# Editing a minibinder against archease

The target is archease from the DPANN group.

Target sequence: MSYKYLEHEADLGLEAKGSSLNKMFEYGAIGLFNAMSDIKKVKPLKSINIKCTADEISTLYIEFLNALLAQKDITGMLFSKFEVKVSEKKPFSLKAKCYGEKFDAKKHKAKTEVKAATYFGLKYVHDKDYKIICVLDL

Starting binder sequence: MSEALRRLRELFAASPETREFVELLERVEANPPVGEYLERQVRRIESRNYSPEERRASYAVRARAAARVLAQ

Modelled complex:
Amino acid sequence: MSYKYLEHEADLGLEAKGSSLNKMFEYGAIGLFNAMSDIKKVKPLKSINIKCTADEISTLYIEFLNALLAQKDITGMLFSKFEVKVSEKKPFSLKAKCYGEKFDAKKHKAKTEVKAATYFGLKYVHDKDYKIICVLDL
Amino acid sequence: MSEALRRLRELFAASPETREFVELLERVEANPPVGEYLERQVRRIESRNYSPEERRASYAVRARAAARVLAQ
Repeated sequence: MSYKYLEHEADLGLEAKGSSLNKMFEYGAIGLFNAMSDIKKVKPLKSINIKCTADEISTLYIEFLNALLAQKDITGMLFSKFEVKVSEKKPFSLKAKCYGEKFDAKKHKAKTEVKAATYFGLKYVHDKDYKIICVLDL
Repeated sequence: MSEALRRLRELFAASPETREFVELLERVEANPPVGEYLERQVRRIESRNYSPEERRASYAVRARAAARVLAQ
């Protein structure tokens, strides 16, 4: 499974798909960070732990992406590897170990600034696979 | 404290889940990068055409995101 970008006017649609909730969240985070920099150039040298809770899987995903964006914006960290564990008991929760390094202008080339992950167009579907779509505020 | 952060404080003071966010706002002054993040986020949310419900939810998720950074 993977992620892909969708056209959405001046913003950016992000679709993530996985064989599990864990993988769906991981690919979403990968897609998010690859939009902002070449993720292949972000080494997994340091890690942080993120815990989130929400009443729905879709809003849990928005919690997670914005938690990562806040870390990036406040501490200057970029992330490239994500180990996510989602608990499906309500209220839904996750624990994630996220790996990356501080942004370095000589090493990392900024692409697009993502200001937030939004609720606009937010859609979670569990059919055979796990799929989620949201719009990123650029 | 900027006008944007004061507005956020007012919003959360009216909520039954306010304690965590009040504690966050008290720490923001001692951590300028967190305050700057919240100010940018509030300004961005205010510039978009969100419904009142979407706007409140957007403020809340950004505040929780900032709180998680402070807890690291």

All structures and outcomes described here are computational predictions, not measurements.

## Design 1: V61T

Grafting V61T onto the starting binder, the initial running best, leaves its predicted grip on the target about the same. V61, in the binder's fourth helix, rests against the target's E63, N66 and Y119. Threonine is similar in size but carries a hydroxyl, so it keeps touching E63 and N66 while forming a hydrogen bond to Y119. That bond may only repay the cost of taking the hydroxyl out of water. The edit is set aside.

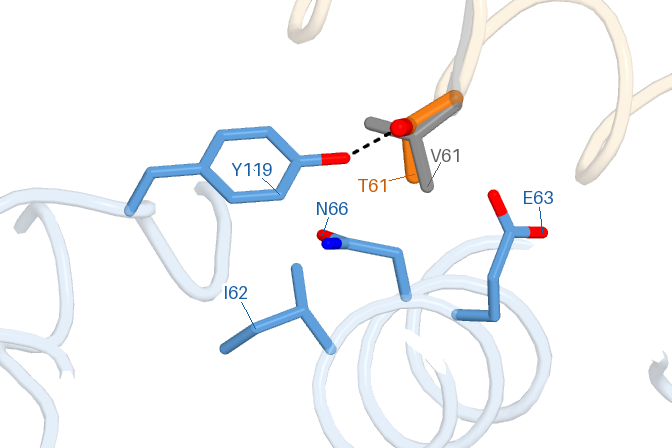
V61T beside target I62, E63, N66 and Y119, with the old side chain in gray, the new one in orange and target residues in blue. The close-ups each come from a single predicted structure, whose polar contacts are dashed; some don't hold up in repeat predictions, and the text doesn't count them.

## Design 2: P33E and A57L

For the P33E and A57L variant, predicted affinity stays roughly level with the running best. Binder position 33, in the third helix, only grazes target I74 as either proline or glutamate. In the fourth helix, leucine leans on target Y119 just as A57 does, and binder R62 comes to rest on target A116. Neither new side chain finds a new partner, and neither is kept.

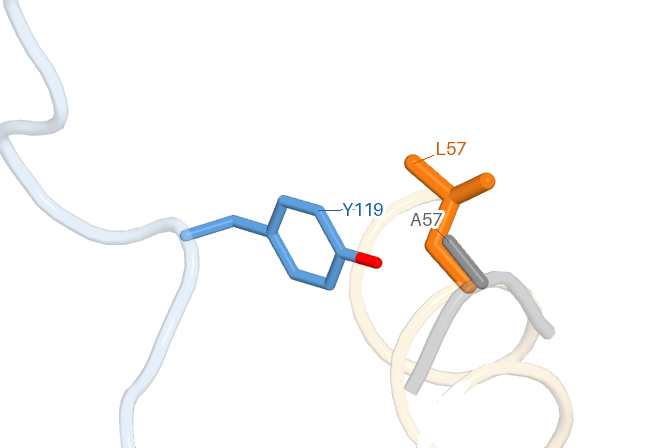
A57L next to target Y119.

## Design 3: Q41F and R62F

Computed affinity after Q41F and R62F stands far below that of the running best. Q41, in the binder's third helix, hydrogen-bonds to the backbone of target K115, while R62, in the fourth, lightly brushes target N66 and A116. A phenylalanine side chain cannot make that bond, and rigid rings may be hard to fit here. The variant cannot be placed reliably on the target, so these explanations are tentative. Both edits are dropped.

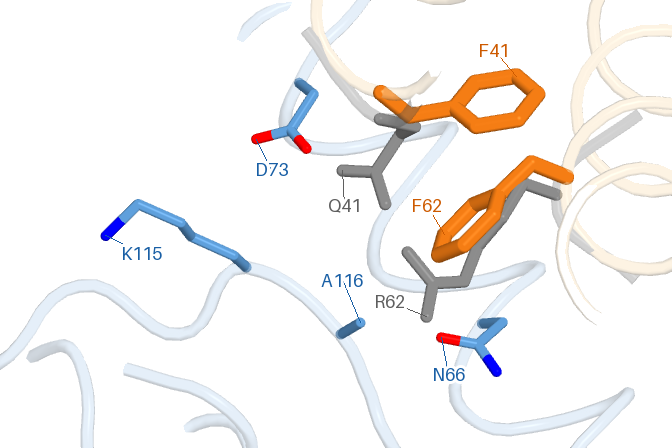
Q41F and R62F with target N66, D73, K115 and A116.

## Design 4: A66I and R68V

Together, A66I and R68V are a large predicted loss for binding. In the fourth helix, binder R68 hydrogen-bonds to the backbone of target K51, lies against C52 and forms a salt bridge with E63. Valine is short and uncharged, and trades all of this for contact with target A67. Binder A66 skims target A70 and I74, whereas isoleucine makes no lasting contact.

Farther away, binder R44 leaves target D137 and L138 and pairs with E113. Losing both arginines' original contacts plausibly explains the fall, though the edits' shares cannot be separated. Neither is kept.

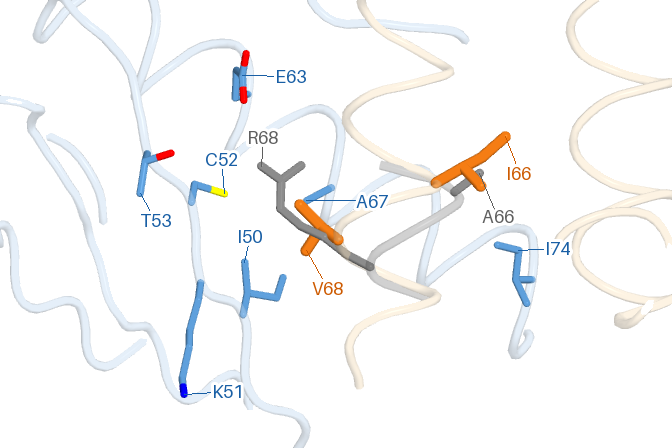
R68V and A66I with target I50, K51, C52, T53, E63, A67 and I74.

## Design 5: Y37R and V69E

Bearing Y37R and V69E, the binder is predicted to bind much less strongly. Y37, in the third helix, covers target A70, D73 and I74, and V69, in the fourth, meets A70, Q71 and I74. Both edits put charges against a helical patch whose alanine and isoleucine offer nothing to compensate them. This is a plausible cause, but the model yields no trustworthy arrangement of the complex. The running best stays.

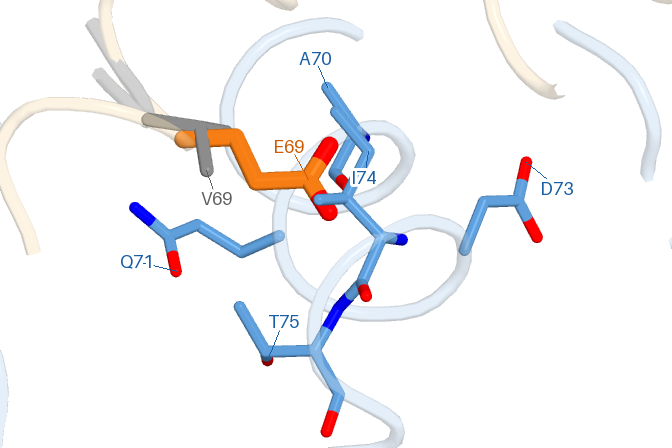
V69E, with the variant laid onto the earlier design's pose, near target A70, Q71, D73, I74 and T75.

## Design 6: A65K and V69H

The predicted affinity conferred by A65K and V69H trails the running best by a wide margin. Binder A65 sits against target N66, one helical turn from where V69 meets target A70 and I74. Lysine and histidine are both larger and more polar than the residues they replace, and may crowd this face of the fourth helix. The binder's placement is again too uncertain to reveal new contacts, and both edits are discarded.

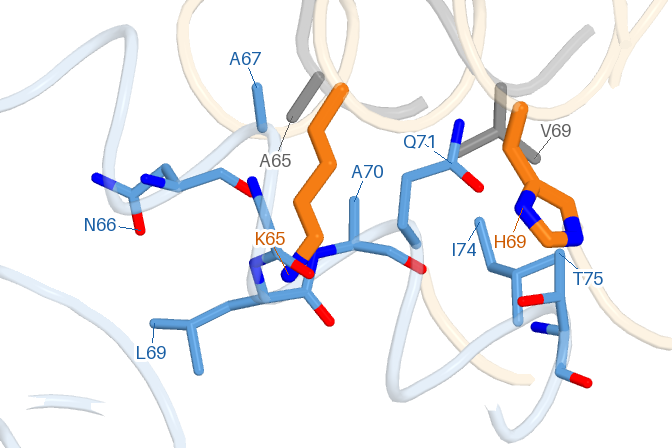
V69H and A65K, with the variant laid onto the earlier design's pose, against target N66 through Q71, I74 and T75.

## Design 7: A57L

Adding A57L alone to the running best leaves its modelled grip essentially unchanged. As in design 2, leucine replaces alanine against target Y119 and binder R62 settles on target A116, so that shift does not require P33E. The position seems to have room for a larger hydrophobic side chain without rewarding it. A57 stays.

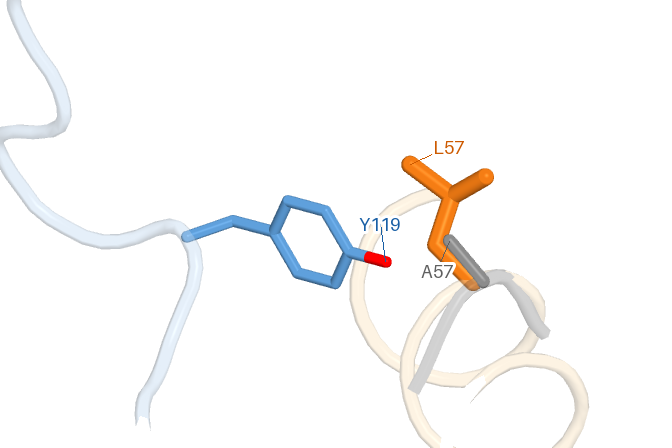
A57L beside target Y119.

## Design 8: A57M and A66K

With A57M and A66K, predicted affinity falls sharply relative to the running best. The binder's A57 touches target Y119, and its A66 lies just within reach of target A70 and I74. Since leucine is tolerated at 57, suspicion leans toward the lysine, which brings length and charge near a nonpolar patch. Neither edit is tested alone, however, and no dependable bound structure emerges. Both are dropped.

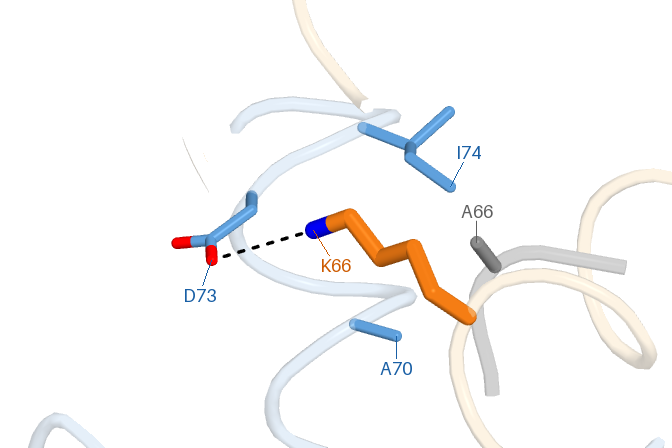
A66K near target A70, D73 and I74.

## Design 9: Y37H and V61T

Predicted affinity after Y37H and V61T stands above that of the running best. Histidine preserves the tyrosine's contact with target A70, D73 and I74 and adds a hydrogen bond to D73. T61 still touches target E63 and N66, and now hydrogen-bonds to both E63 and Y119. Elsewhere, binder R40 forms a salt bridge with D73, and binder R62 rests on target A116.

The smaller ring seems to satisfy the aspartate while still covering its nonpolar neighbours. V61T alone is about neutral, which points to Y37H or to the combination, but Y37H is never tested by itself. Both edits are carried forward in the new running best.

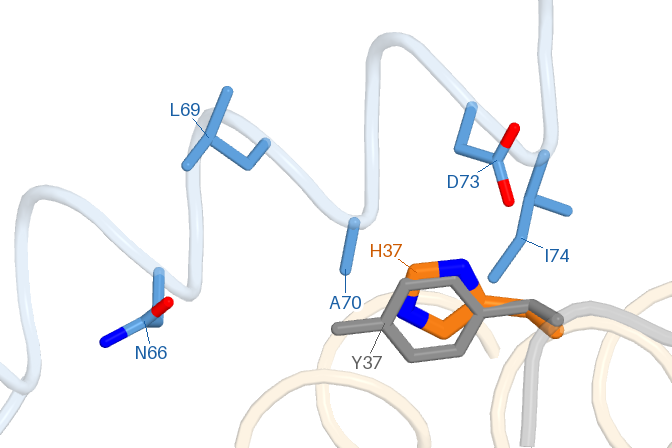
Y37H with target N66, L69, A70, D73 and I74.

## Design 10: S58E

S58E is predicted to be roughly binding-neutral. S58, in the binder's fourth helix, makes only glancing contact with target Y119. The longer glutamate lies along T118 and Y119 of that target loop and hydrogen-bonds to the Y119 backbone, while binder T61 also nestles against Y119. Restraining and partly dehydrating a flexible, charged side chain may cancel the benefit. The edit is not kept.

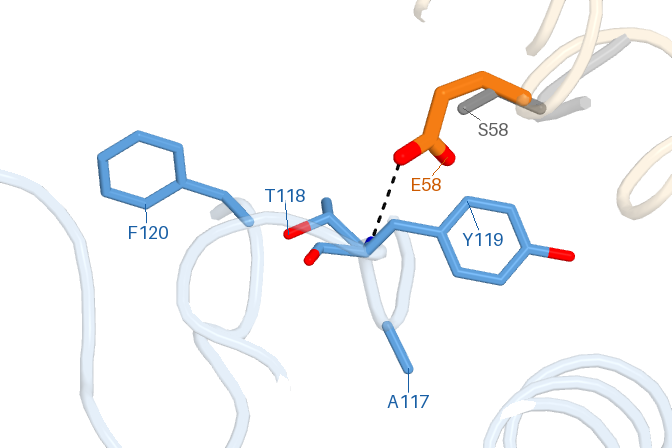
S58E beside target A117, T118, Y119 and F120.

## Design 11: R44M and V69A

Carrying R44M and V69A, the binder is expected to hold the target far less strongly. R44, in the third helix, lies against target K115 despite their like charges, forms a salt bridge with D137 and hydrogen-bonds to the L138 backbone. Methionine keeps only an uncharged contact with D137. Alanine at 69 loses target A70 and scarcely reaches Q71 and I74, and binder R62 leaves target A116.

Either the lost polar anchor or the thinner hydrophobic contact could account for the drop. Both edits are rejected.

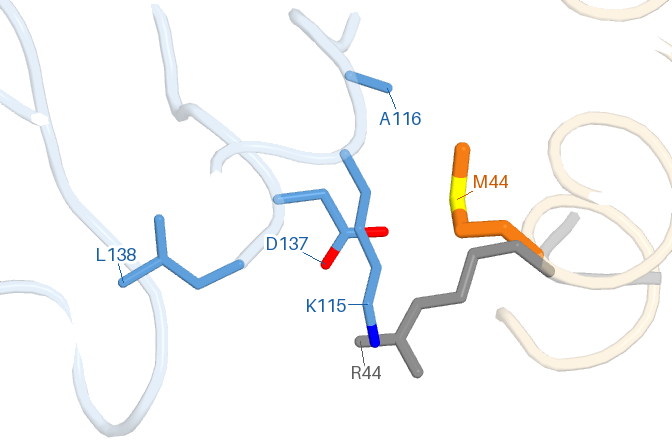
R44M with target K115, A116, D137 and L138.

## Design 12: R64L and Q72E

The computed affinity conferred by R64L and Q72E falls well short of the running best. Binder R64, in the fourth helix, forms a salt bridge with target E63, which leucine merely grazes. T61 also loses its hydrogen bond to E63. At the binder's C-terminus, Q72 hydrogen-bonds to the backbone of target N49, whereas glutamate only brushes I48, N49 and Q71.

Unlike glutamine, a charged glutamate side chain cannot donate a hydrogen bond, which may matter here alongside the weakened network around E63. Neither edit is retained.

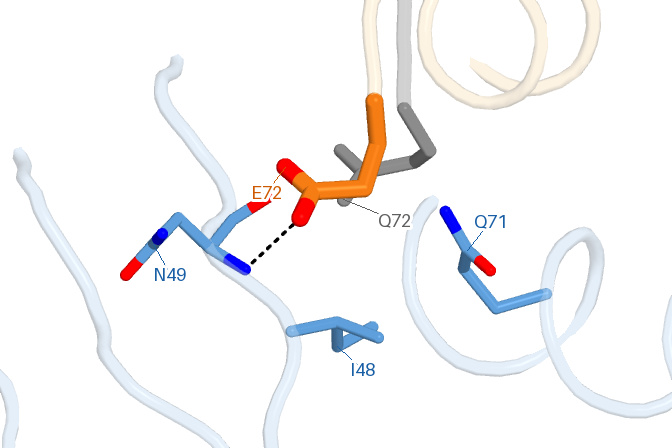
Q72E near target I48, N49 and Q71.

## Design 13: E3P

Introducing E3P into the running best makes little difference to its predicted grip. The position lies in the binder's first helix, and neither residue makes lasting contact with the target. Proline often disrupts helices but is more easily accommodated in their first turn, which may be why it is tolerated. E3 stays.

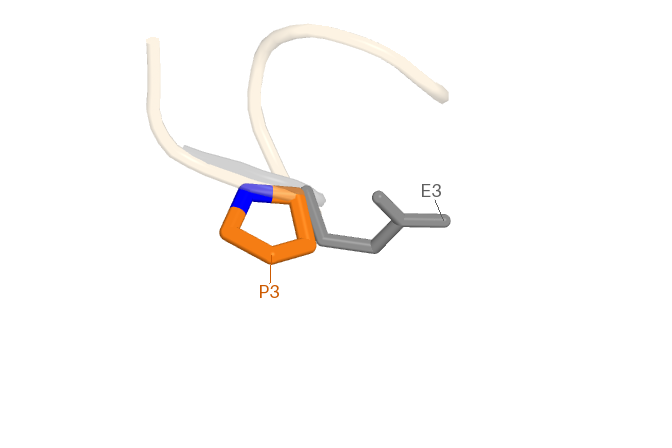
E3P, with no target residue close enough to be drawn.

## Design 14: F21L

For the F21L variant, predicted affinity rises relative to the running best. Position 21 is in the binder's second helix, and neither phenylalanine nor leucine engages the target consistently, so the contacts do not explain the gain. A smaller hydrophobic residue might let the binder's helices settle differently, but that is conjecture. F21L joins Y37H and V61T in the new running best.

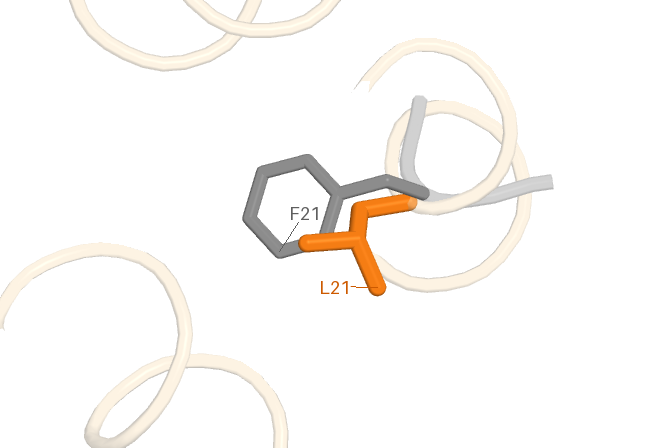
F21L, with no target residue near enough to show.

## Design 15: E54I and S58E

Modelled affinity after E54I and S58E stands about level with that of the running best. Binder E54, in the fourth helix, skims target Y119 and F120, and isoleucine skims only Y119. E58 repeats its contacts with target T118 and Y119, including the backbone hydrogen bond. As in design 10, more contact with this loop brings no clear advantage, and the edits are left behind.

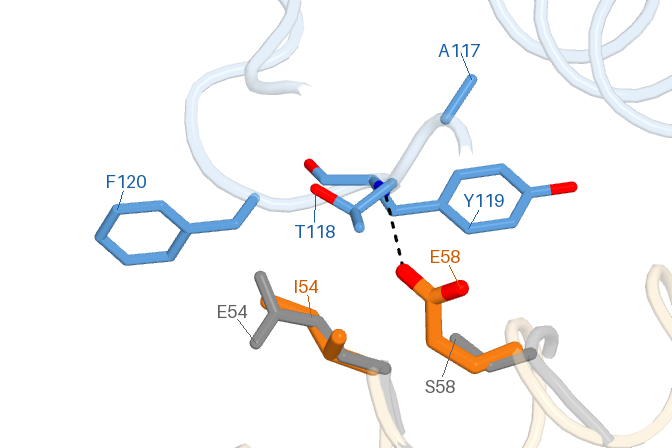
S58E and E54I beside target A117, T118, Y119 and F120.

## Design 16: A57L and R62Q

A57L with R62Q is close to binding-neutral in the prediction. Leucine again rests on target Y119, while glutamine exchanges R62's contact with target A116 for a hydrogen bond to N66. Binder R48, in the loop before the fourth helix, draws against target D137. Binder R44 moves away from the like-charged target K115 and keeps its D137 salt bridge, but loses its close fit there and its bond to L138. These changes appear to balance, and neither edit is kept.

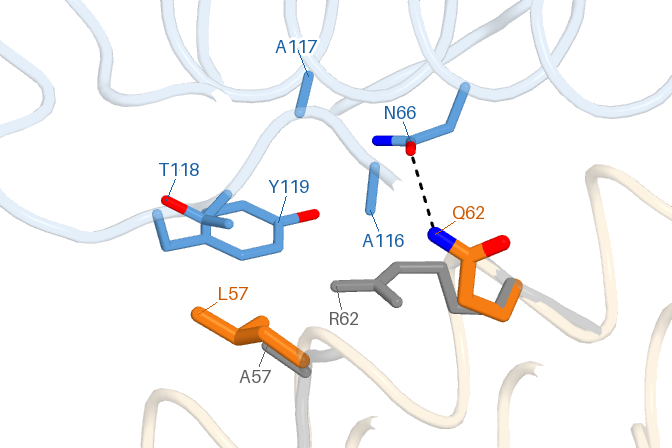
R62Q and A57L with target N66, A116, A117, T118 and Y119.

## The final design

The overall best is design 14, which carries F21L, Y37H and V61T. It is predicted to bind far better than the starting binder, and its interface is modelled with confidence.

Final binder sequence: MSEALRRLRELFAASPETRELVELLERVEANPPVGEHLERQVRRIESRNYSPEERRASYATRARAAARVLAQ

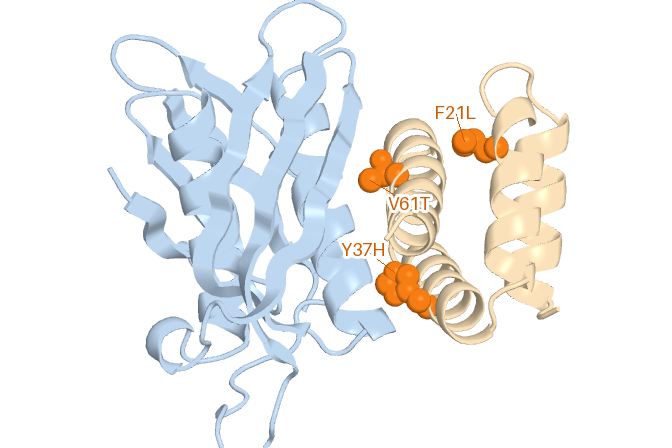
The whole final complex, with the target in pale blue, the binder in pale orange and side chains that differ from the start as orange spheres.

## What this target wants from a binder

The predictions favor nonpolar cover for target A70 and I74, supplied by binder V34, V69 and a ring at 37. Histidine suits that position in the company of T61, and joins binder R40 in engaging target D73. Away from the interface, leucine is favored over phenylalanine at binder position 21.

They also favor positive partners for the target's other acidic residues: binder R44 for D137, R48 for D11 and D137, and R64 and R68 for E63, supported by T61's hydroxyl. Binder Q41, R44, R68 and Q72 supply polar groups that bond to the target's backbone. Extra bulk or contact along the target's Y119 loop, from binder positions 57 and 58, brings no clear predicted gain.

The changes to avoid are less certain, because every large predicted loss comes from paired edits. Those designs argue against nonpolar replacements for binder Q41, R44, R64 or R68, acid at 72, arginine at 37, and larger residues in place of A65 or A66. At binder position 69, charged, polar and smaller replacements all appear in designs with much weaker predicted binding, so the predictions favor keeping valine.